# Fitting a nanobody to a bacterial ribosomal protein S18-alanine N-acetyltransferase

The site on this bacterial acetyltransferase poses a problem of mixed chemistry. Its strands and neighbouring loops present aromatic rings beside acidic and basic groups, so a binder must cover hydrophobic surface while accommodating charges that are costly to remove from water.

Target sequence: MTSIINVTPQNQDVHLDRILTIETLSFTSPWSPNAFAEEVRNPISRLWVLVVNKALMGYICFWMFDTEIQVLNIAVHPKARGRGFAEHLLAKMIESGMSKGIHQVWLEVRLSNLAAQGLYRKLGFEEVGRRPRYYKDTNEDAIVMSLTLSEGIIQRRVAN

Starting nanobody: QVQLQESGGGLVQAGGSLRLSCAKSGRTFGLSIVGWFRQAPGKEREFVAAIGGIGGTTNYADSVKGRFTILRDKGMNTAYLQMNSLEPEDTAVYYCAADPLSRTDPDNLIFWGQGTQVTVSS

Predicted structure:
Amino acid sequence: MTSIINVTPQNQDVHLDRILTIETLSFTSPWSPNAFAEEVRNPISRLWVLVVNKALMGYICFWMFDTEIQVLNIAVHPKARGRGFAEHLLAKMIESGMSKGIHQVWLEVRLSNLAAQGLYRKLGFEEVGRRPRYYKDTNEDAIVMSLTLSEGIIQRRVAN
Amino acid sequence: QVQLQESGGGLVQAGGSLRLSCAKSGRTFGLSIVGWFRQAPGKEREFVAAIGGIGGTTNYADSVKGRFTILRDKGMNTAYLQMNSLEPEDTAVYYCAADPLSRTDPDNLIFWGQGTQVTVSS
């Protein structure tokens, strides 16, 4: 019913059109098809899709390297938002990271994206910095957020 | 929180060399960018060199190309700036900066050291 699928060079043709549809609906400066294909080929990169009843609902792209994760992109189809799908993707990434010795997760988020910021704080992310006028399409600041993962300290935040 | 500590500054004669170090406390540099900037008295802070991204791509200001080399150690916890053929115009406070999410762009780095003085005498 619900599954997370890793996108690989072998299966990317099955998923990329649906990913690009969501990407274009979600962002004013969407990634290109080639940008996704490059991450699929990158050995430190992971591109996961969330599929519910054969429908692709969202995706997350992140780098996992040494003891860190960097979230590069995350989106849920606009018609599927508010159902906990972004939280599910993030929780699974965090779970995978902890099993592989990851201690830190980094991401950037628009100052105006209060919904995403709220979700990240719910999961234990904290603001660690700001980038003035970082998003060139809107001239908007980015908030840099970080989640520290440590043995015996981390509470899993699975809600909704 | 990431903290950066510069060391290796000092007084040197023109034509001499110095090696600056930047240590990141408690975490590796990973794929993050590390950069060196400098500020001479009465001038704006200016870019000197950066290293980062996949493959460890380096970038240098034109004024230091061929004289300065930025390096990272194998564990990526320390970055270095090797400064050769120093000139009096290189006199400045040198700052290390880093950013966990910048891959190729040294603009808007969010973590900064306190700086180390380099003085080049004639």

All structures and binding outcomes here are computed predictions, with no measurements behind them. Residues are numbered sequentially along each chain, not by an antibody scheme. Substitutions are always in the nanobody, and each variant is built on and compared with the reference, the best design so far.

## 1. Leu31Arg/Arg103Gln

Leu31 in CDR1 lies against target Ile44, Trp63 and Phe65, while Arg103 in CDR3 meets target Trp63 and Leu72. The variant ranks lower than the starting design and cannot be placed reliably. Charge may suit the hydrophobic patch poorly, although either substitution could be responsible.

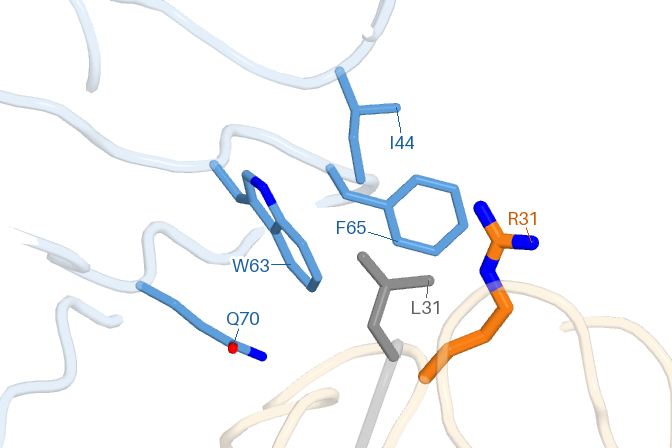
Leu31Arg is overlaid on the reference pose, with the old side chain gray, the new one orange, and target Ile44, Trp63 and Phe65 blue. Each close-up shows one of several predicted models, with close polar atoms joined by dashes; the discussion ignores those that don't recur across predictions.

## 2. Gly30Ser/Leu101Glu

Gly30 in CDR1 grazes target Phe65, and Leu101 in CDR3 rests on target Gln70, Trp106 and Glu108. The result is a predicted loss, with an uncertain binding geometry. Repulsion between the new carboxylate and target Glu108 is a plausible cause.

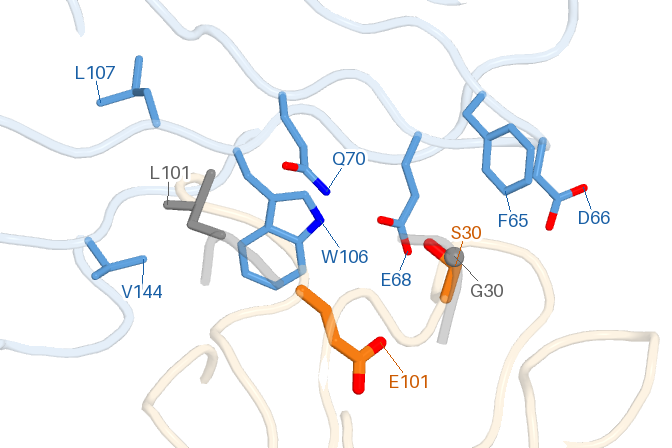
Gly30Ser/Leu101Glu is overlaid on the reference pose near target Phe65, Gln70 and Trp106.

## 3. Ser32Phe/Leu101Phe

Ser32 in CDR1 scarcely reaches target Gln70, while Leu101 contacts target Gln70, Trp106 and Glu108. A large predicted gain makes this variant the reference. Phe32 lies against target Glu68 and Trp106, and Phe101 keeps the leucine's partners while adding target Leu107. The rings probably cover the surface around the tryptophan more fully, though their separate contributions are unknown.

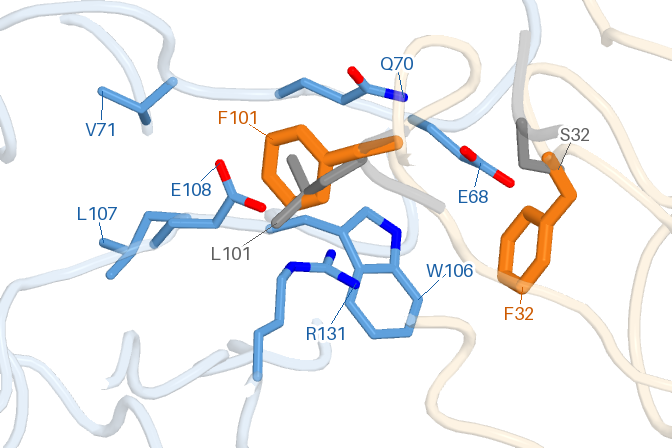
Ser32Phe/Leu101Phe is shown with target Glu68, Gln70, Trp106 and Leu107.

## 4. Gly30Arg/Pro100Tyr

Gly30 sits at the edge of target Phe65 and Asp66. Pro100 in CDR3 rests on target Trp106 and makes a backbone hydrogen bond to target Gln70. The pair is predicted to be severely damaging, and no dependable arrangement emerges. There may be too little room for one or both larger side chains.

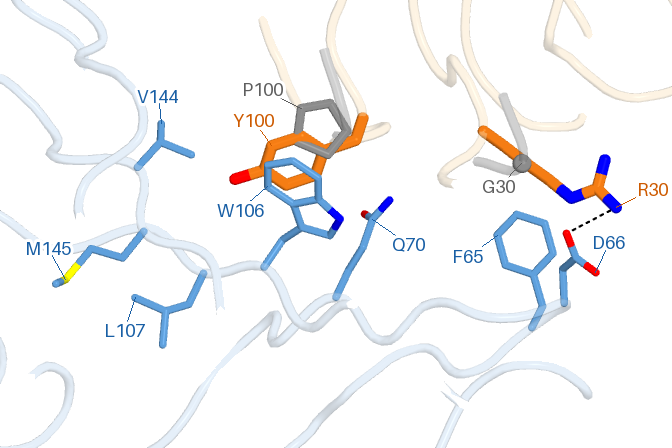
Gly30Arg/Pro100Tyr is shown with target Phe65, Asp66, Gln70 and Trp106.

## 5. Ile54Tyr

Ile54 in CDR2 contacts target Trp63. Tyrosine is predicted to strengthen binding and is carried forward. It reaches both Ile44 and Trp63 of the target, while binder Arg103 gains contact with that tryptophan and a salt bridge to target Glu39. The benefit may come from broader coverage by the ring, from the adjustment in CDR3, or both.

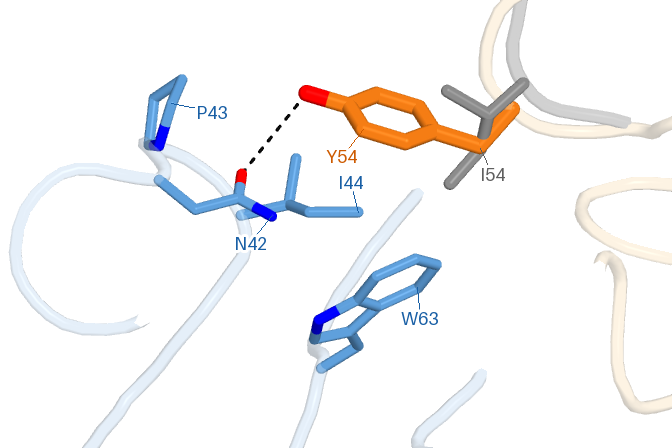
Ile54Tyr is shown with target Asn42, Pro43, Ile44 and Trp63.

## 6. Phe101Pro

Phe101 spans target Gln70, Trp106, Leu107 and Glu108. With proline here, the design ranks far lower and has no well-defined placement. Proline removes the aromatic surface and restricts the backbone next to binder Pro100, which may distort the loop.

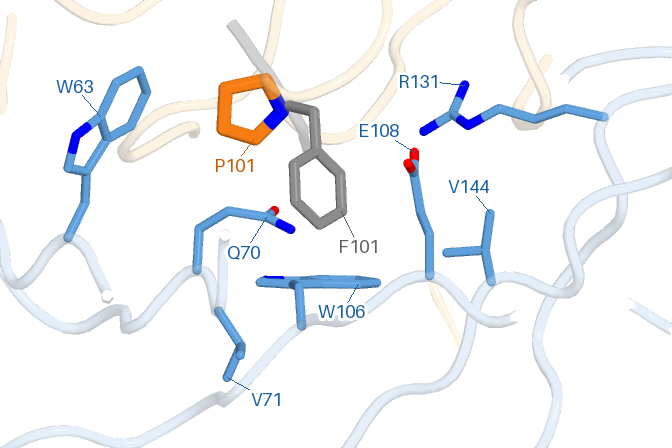
Phe101Pro is shown with target Gln70, Trp106 and Glu108.

## 7. Arg103Gly/Phe111Leu

Arg103 pairs with target Glu39 and touches target Trp63; Phe111 in CDR3 meets target Trp106 and Val128. This variant is far inferior by the score. Neither new residue holds a persistent contact. Binder Val2 and Leu31 pick up target Trp106 and Trp63, respectively, but apparently cannot compensate.

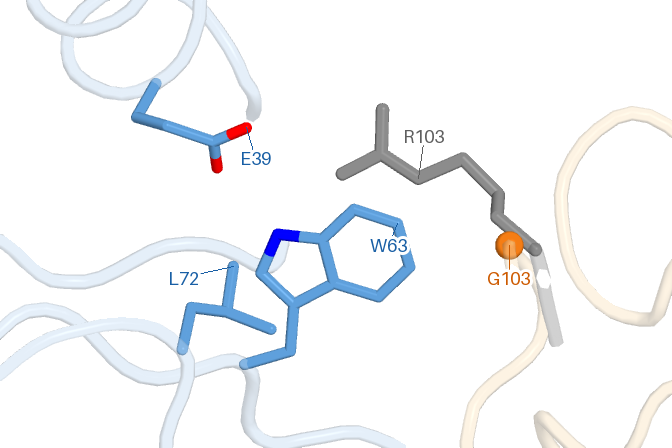
Arg103Gly is shown with target Glu39, Trp63 and Leu72.

## 8. Gly30Ser/Phe101His

Gly30 just reaches target Asp66, and Phe101 covers target Gln70, Trp106, Leu107 and Glu108. The substitutions are predicted to weaken binding. Ser30 meets target Phe65 and hydrogen-bonds to Asp66, and binder Leu31 shifts its contacts, but His101 loses target Trp106 and Leu107. The smaller, more polar ring is the likelier liability.

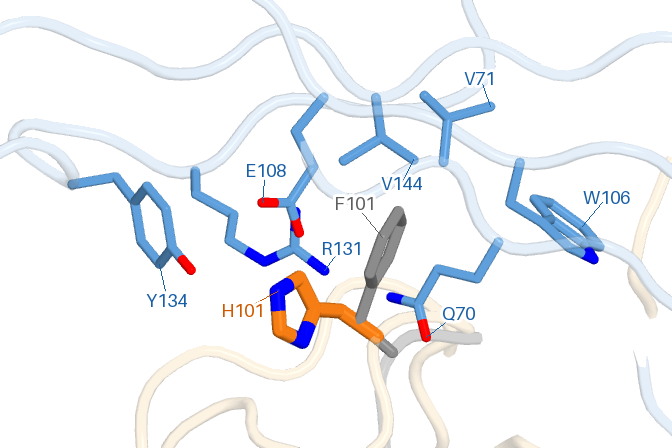
Phe101His is shown with target Gln70, Trp106 and Glu108.

## 9. Asp99Glu

Asp99 in CDR3 forms a salt bridge with target Arg131. Glutamate brings a large predicted loss and leaves the nanobody's orientation in doubt. Because the charge is unchanged, the extra methylene presumably misplaces the carboxylate or disturbs the loop. A chemically conservative substitution need not conserve geometry.

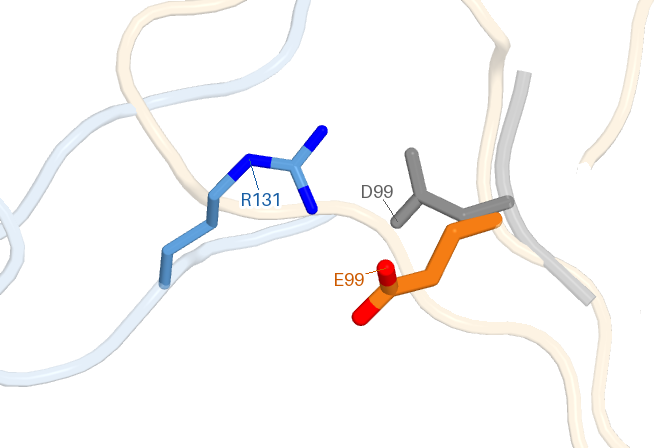
Asp99Glu is overlaid on the reference pose beside target Arg131.

## 10. Arg103Lys/Asn108Trp

Arg103 engages target Glu39 and Trp63, while Asn108 in CDR3 makes a backbone hydrogen bond to target Arg131. The variant is superior by the score and becomes the reference.

Lys103 forms a salt bridge with target Glu108, hydrogen-bonds to target Tyr134 and lies against target Arg131 despite their like charges. Trp108 keeps the backbone bond, covers target Arg131, Pro132 and Tyr134, and hydrogen-bonds to the backbone of that proline. Together these interactions seem to outweigh the contacts lost between binder Tyr54 and target Trp63, and between binder Phe111 and target Val128.

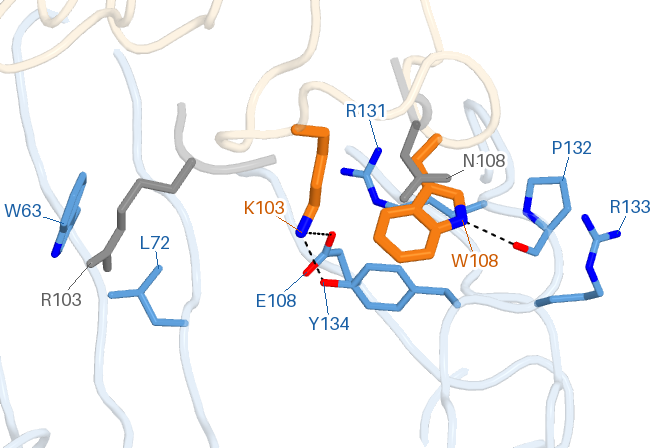
Arg103Lys/Asn108Trp is shown with target Glu108, Arg131, Pro132 and Tyr134.

## 11. Tyr54Ile/Ile110Val

Tyr54 now rests on target Ile44 and Phe65, and Ile110 in CDR3 on target Val128, Gly129 and Val144. The combination ranks lower. Ile54 touches target Ile44 and Trp63, while Val110 keeps its predecessor's partners. Variant 5 suggests that losing the tyrosine matters, although the smaller valine may also contribute.

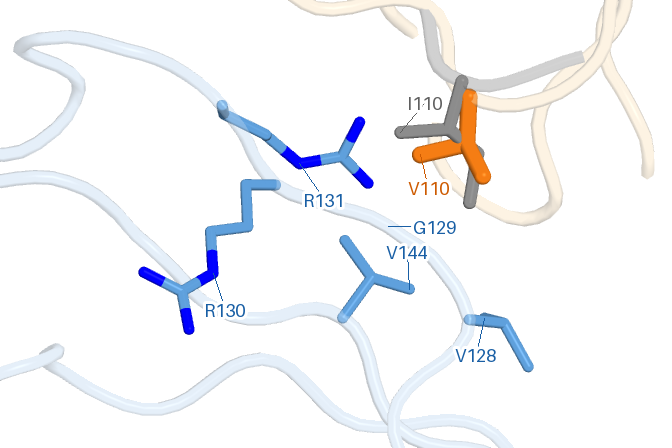
Ile110Val is shown with target Val128, Gly129 and Val144.

## 12. Pro100Val

Pro100 contacts target Trp106 and has a backbone hydrogen bond to target Gln70. Valine is predicted to weaken binding greatly. Both interactions survive, so the contacts do not explain the result. Proline's ring may hold CDR3 in a shape suited to the site.

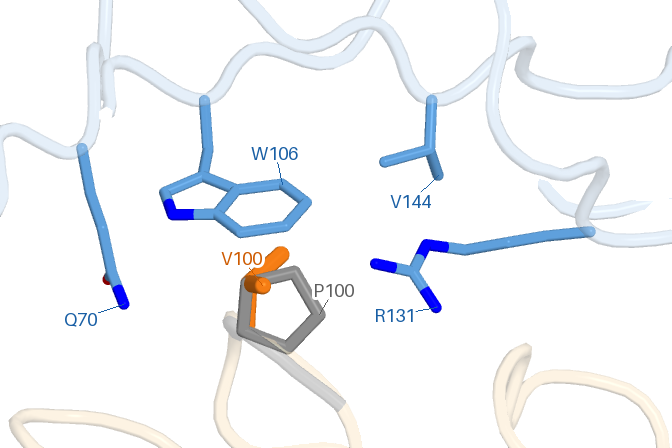
Pro100Val is shown with target Gln70 and Trp106.

## 13. Gly30Ser

Gly30 makes only glancing contact with target Asp66. Serine alone is predicted to be tolerated, ranking about level with the reference, and is not retained. It touches target Phe65 and hydrogen-bonds to Asp66; elsewhere, binder Phe111 regains target Val128 and binder Leu31 loses target Trp63. The new bond may merely replace one to water. This result points to position 101 as the likely cause of the losses in variants 2 and 8.

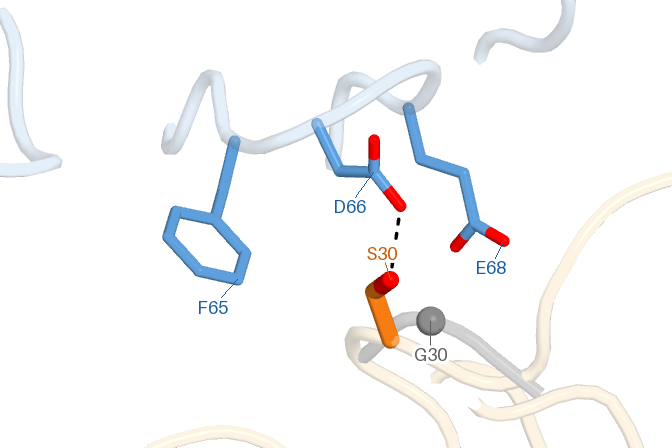
Gly30Ser is shown with target Phe65, Asp66 and Glu68.

## 14. Leu31Asn/Pro100His

Leu31 lies against target Trp63, Phe65 and Gln70, and Pro100 engages target Gln70 and Trp106. The predicted loss is large, and no trustworthy model of the complex results. Given variant 12, removing proline could suffice, though a polar residue at 31 may add to the cost.

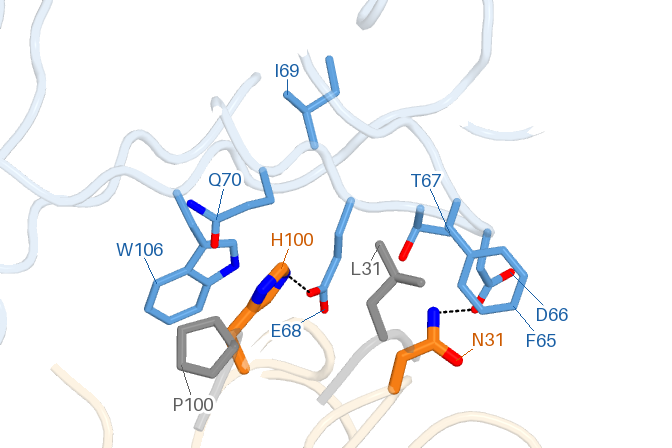
Leu31Asn/Pro100His is shown with target Phe65, Gln70 and Trp106.

## 15. Trp108Leu/Ile110Arg

Trp108 covers target Arg131, Pro132 and Tyr134, while Ile110 sits on target Val128, Gly129 and Val144. The variant ranks far lower, with its placement unresolved. Leucine cannot supply the indole's hydrogen bond, and arginine would bring charge to a nonpolar patch; either could be costly.

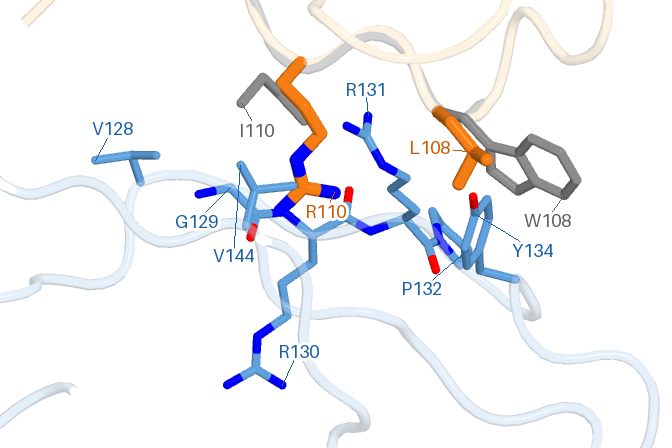
Trp108Leu/Ile110Arg is overlaid on the reference pose near target Val128, Arg131, Pro132 and Val144.

## 16. Lys103Val/Ile110Trp

Lys103 bonds to target Glu108 and Tyr134, and Ile110 occupies the patch around target Val128 and Val144. These substitutions are predicted to be highly damaging and yield no reliable binding mode. Valine cannot make the lysine's polar interactions, and tryptophan may be too bulky, but the effects are not separated.

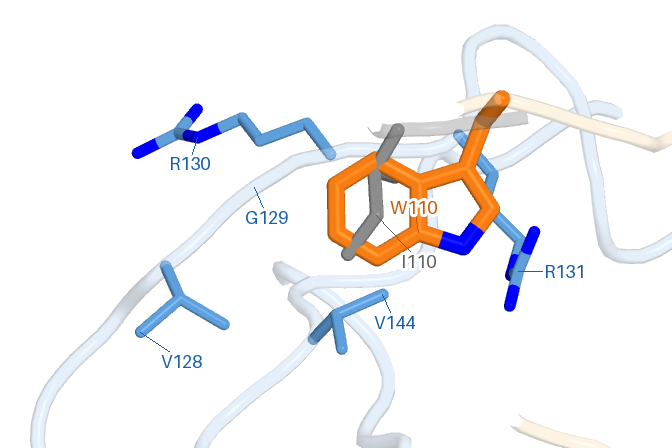
Ile110Trp is shown with target Val128, Gly129 and Val144.

## 17. Leu31Gln

Leu31 touches target Trp63, Phe65 and Gln70. The glutamine variant is inferior by the score. Of those partners only Phe65 remains, suggesting that this aromatic patch prefers a hydrocarbon side chain, in keeping with variants 1 and 14.

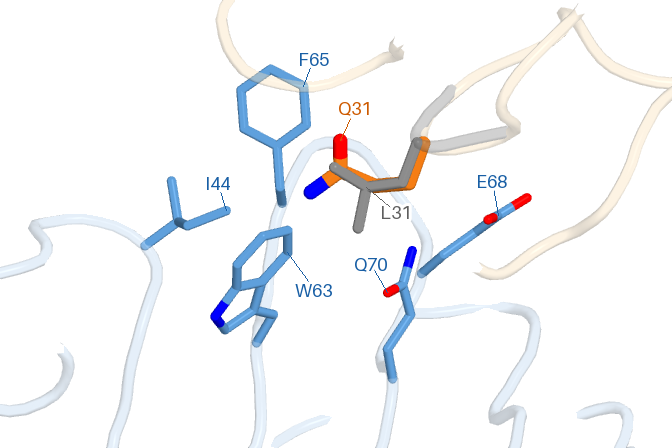
Leu31Gln is shown with target Trp63, Phe65 and Gln70.

## What the target asks of a binder

The best design overall is variant 10, which carries Ser32Phe/Ile54Tyr/Leu101Phe/Arg103Lys/Asn108Trp. It ranks far higher than the start, and its interface is modelled with confidence.

Final nanobody: QVQLQESGGGLVQAGGSLRLSCAKSGRTFGLFIVGWFRQAPGKEREFVAAIGGYGGTTNYADSVKGRFTILRDKGMNTAYLQMNSLEPEDTAVYYCAADPFSKTDPDWLIFWGQGTQVTVSS

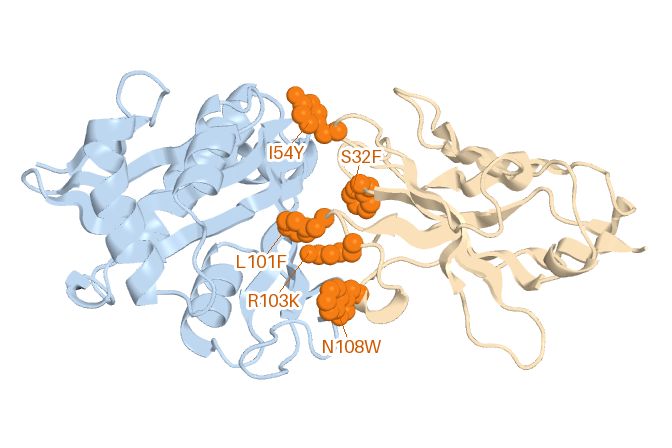
The final complex is shown with the target pale blue, the binder pale orange and the side chains that differ from the start as orange spheres.

The predictions favor an interface carried mainly by CDR3 and centred on target Trp106, which binder Phe32, Pro100, Phe101 and Phe111 all contact. Single substitutions support proline at 100, phenylalanine over proline at 101, and the short aspartate at 99 opposite target Arg131. Toward the target's Ile44, Trp63 and Phe65 patch, they favor leucine at 31 and tyrosine at 54.

Paired substitutions give less specific support for phenylalanine at 32, for lysine at 103 with tryptophan at 108 against target Glu108 and the Arg131 to Tyr134 loop, and for a medium-sized aliphatic residue, isoleucine, at 110.

The predictions disfavor polar or charged side chains at 31 and 101, a longer acid at 99, replacement of Pro100, and probably charge or extra bulk at 110. An added hydrogen bond, as at position 30, does not by itself ensure a predicted gain.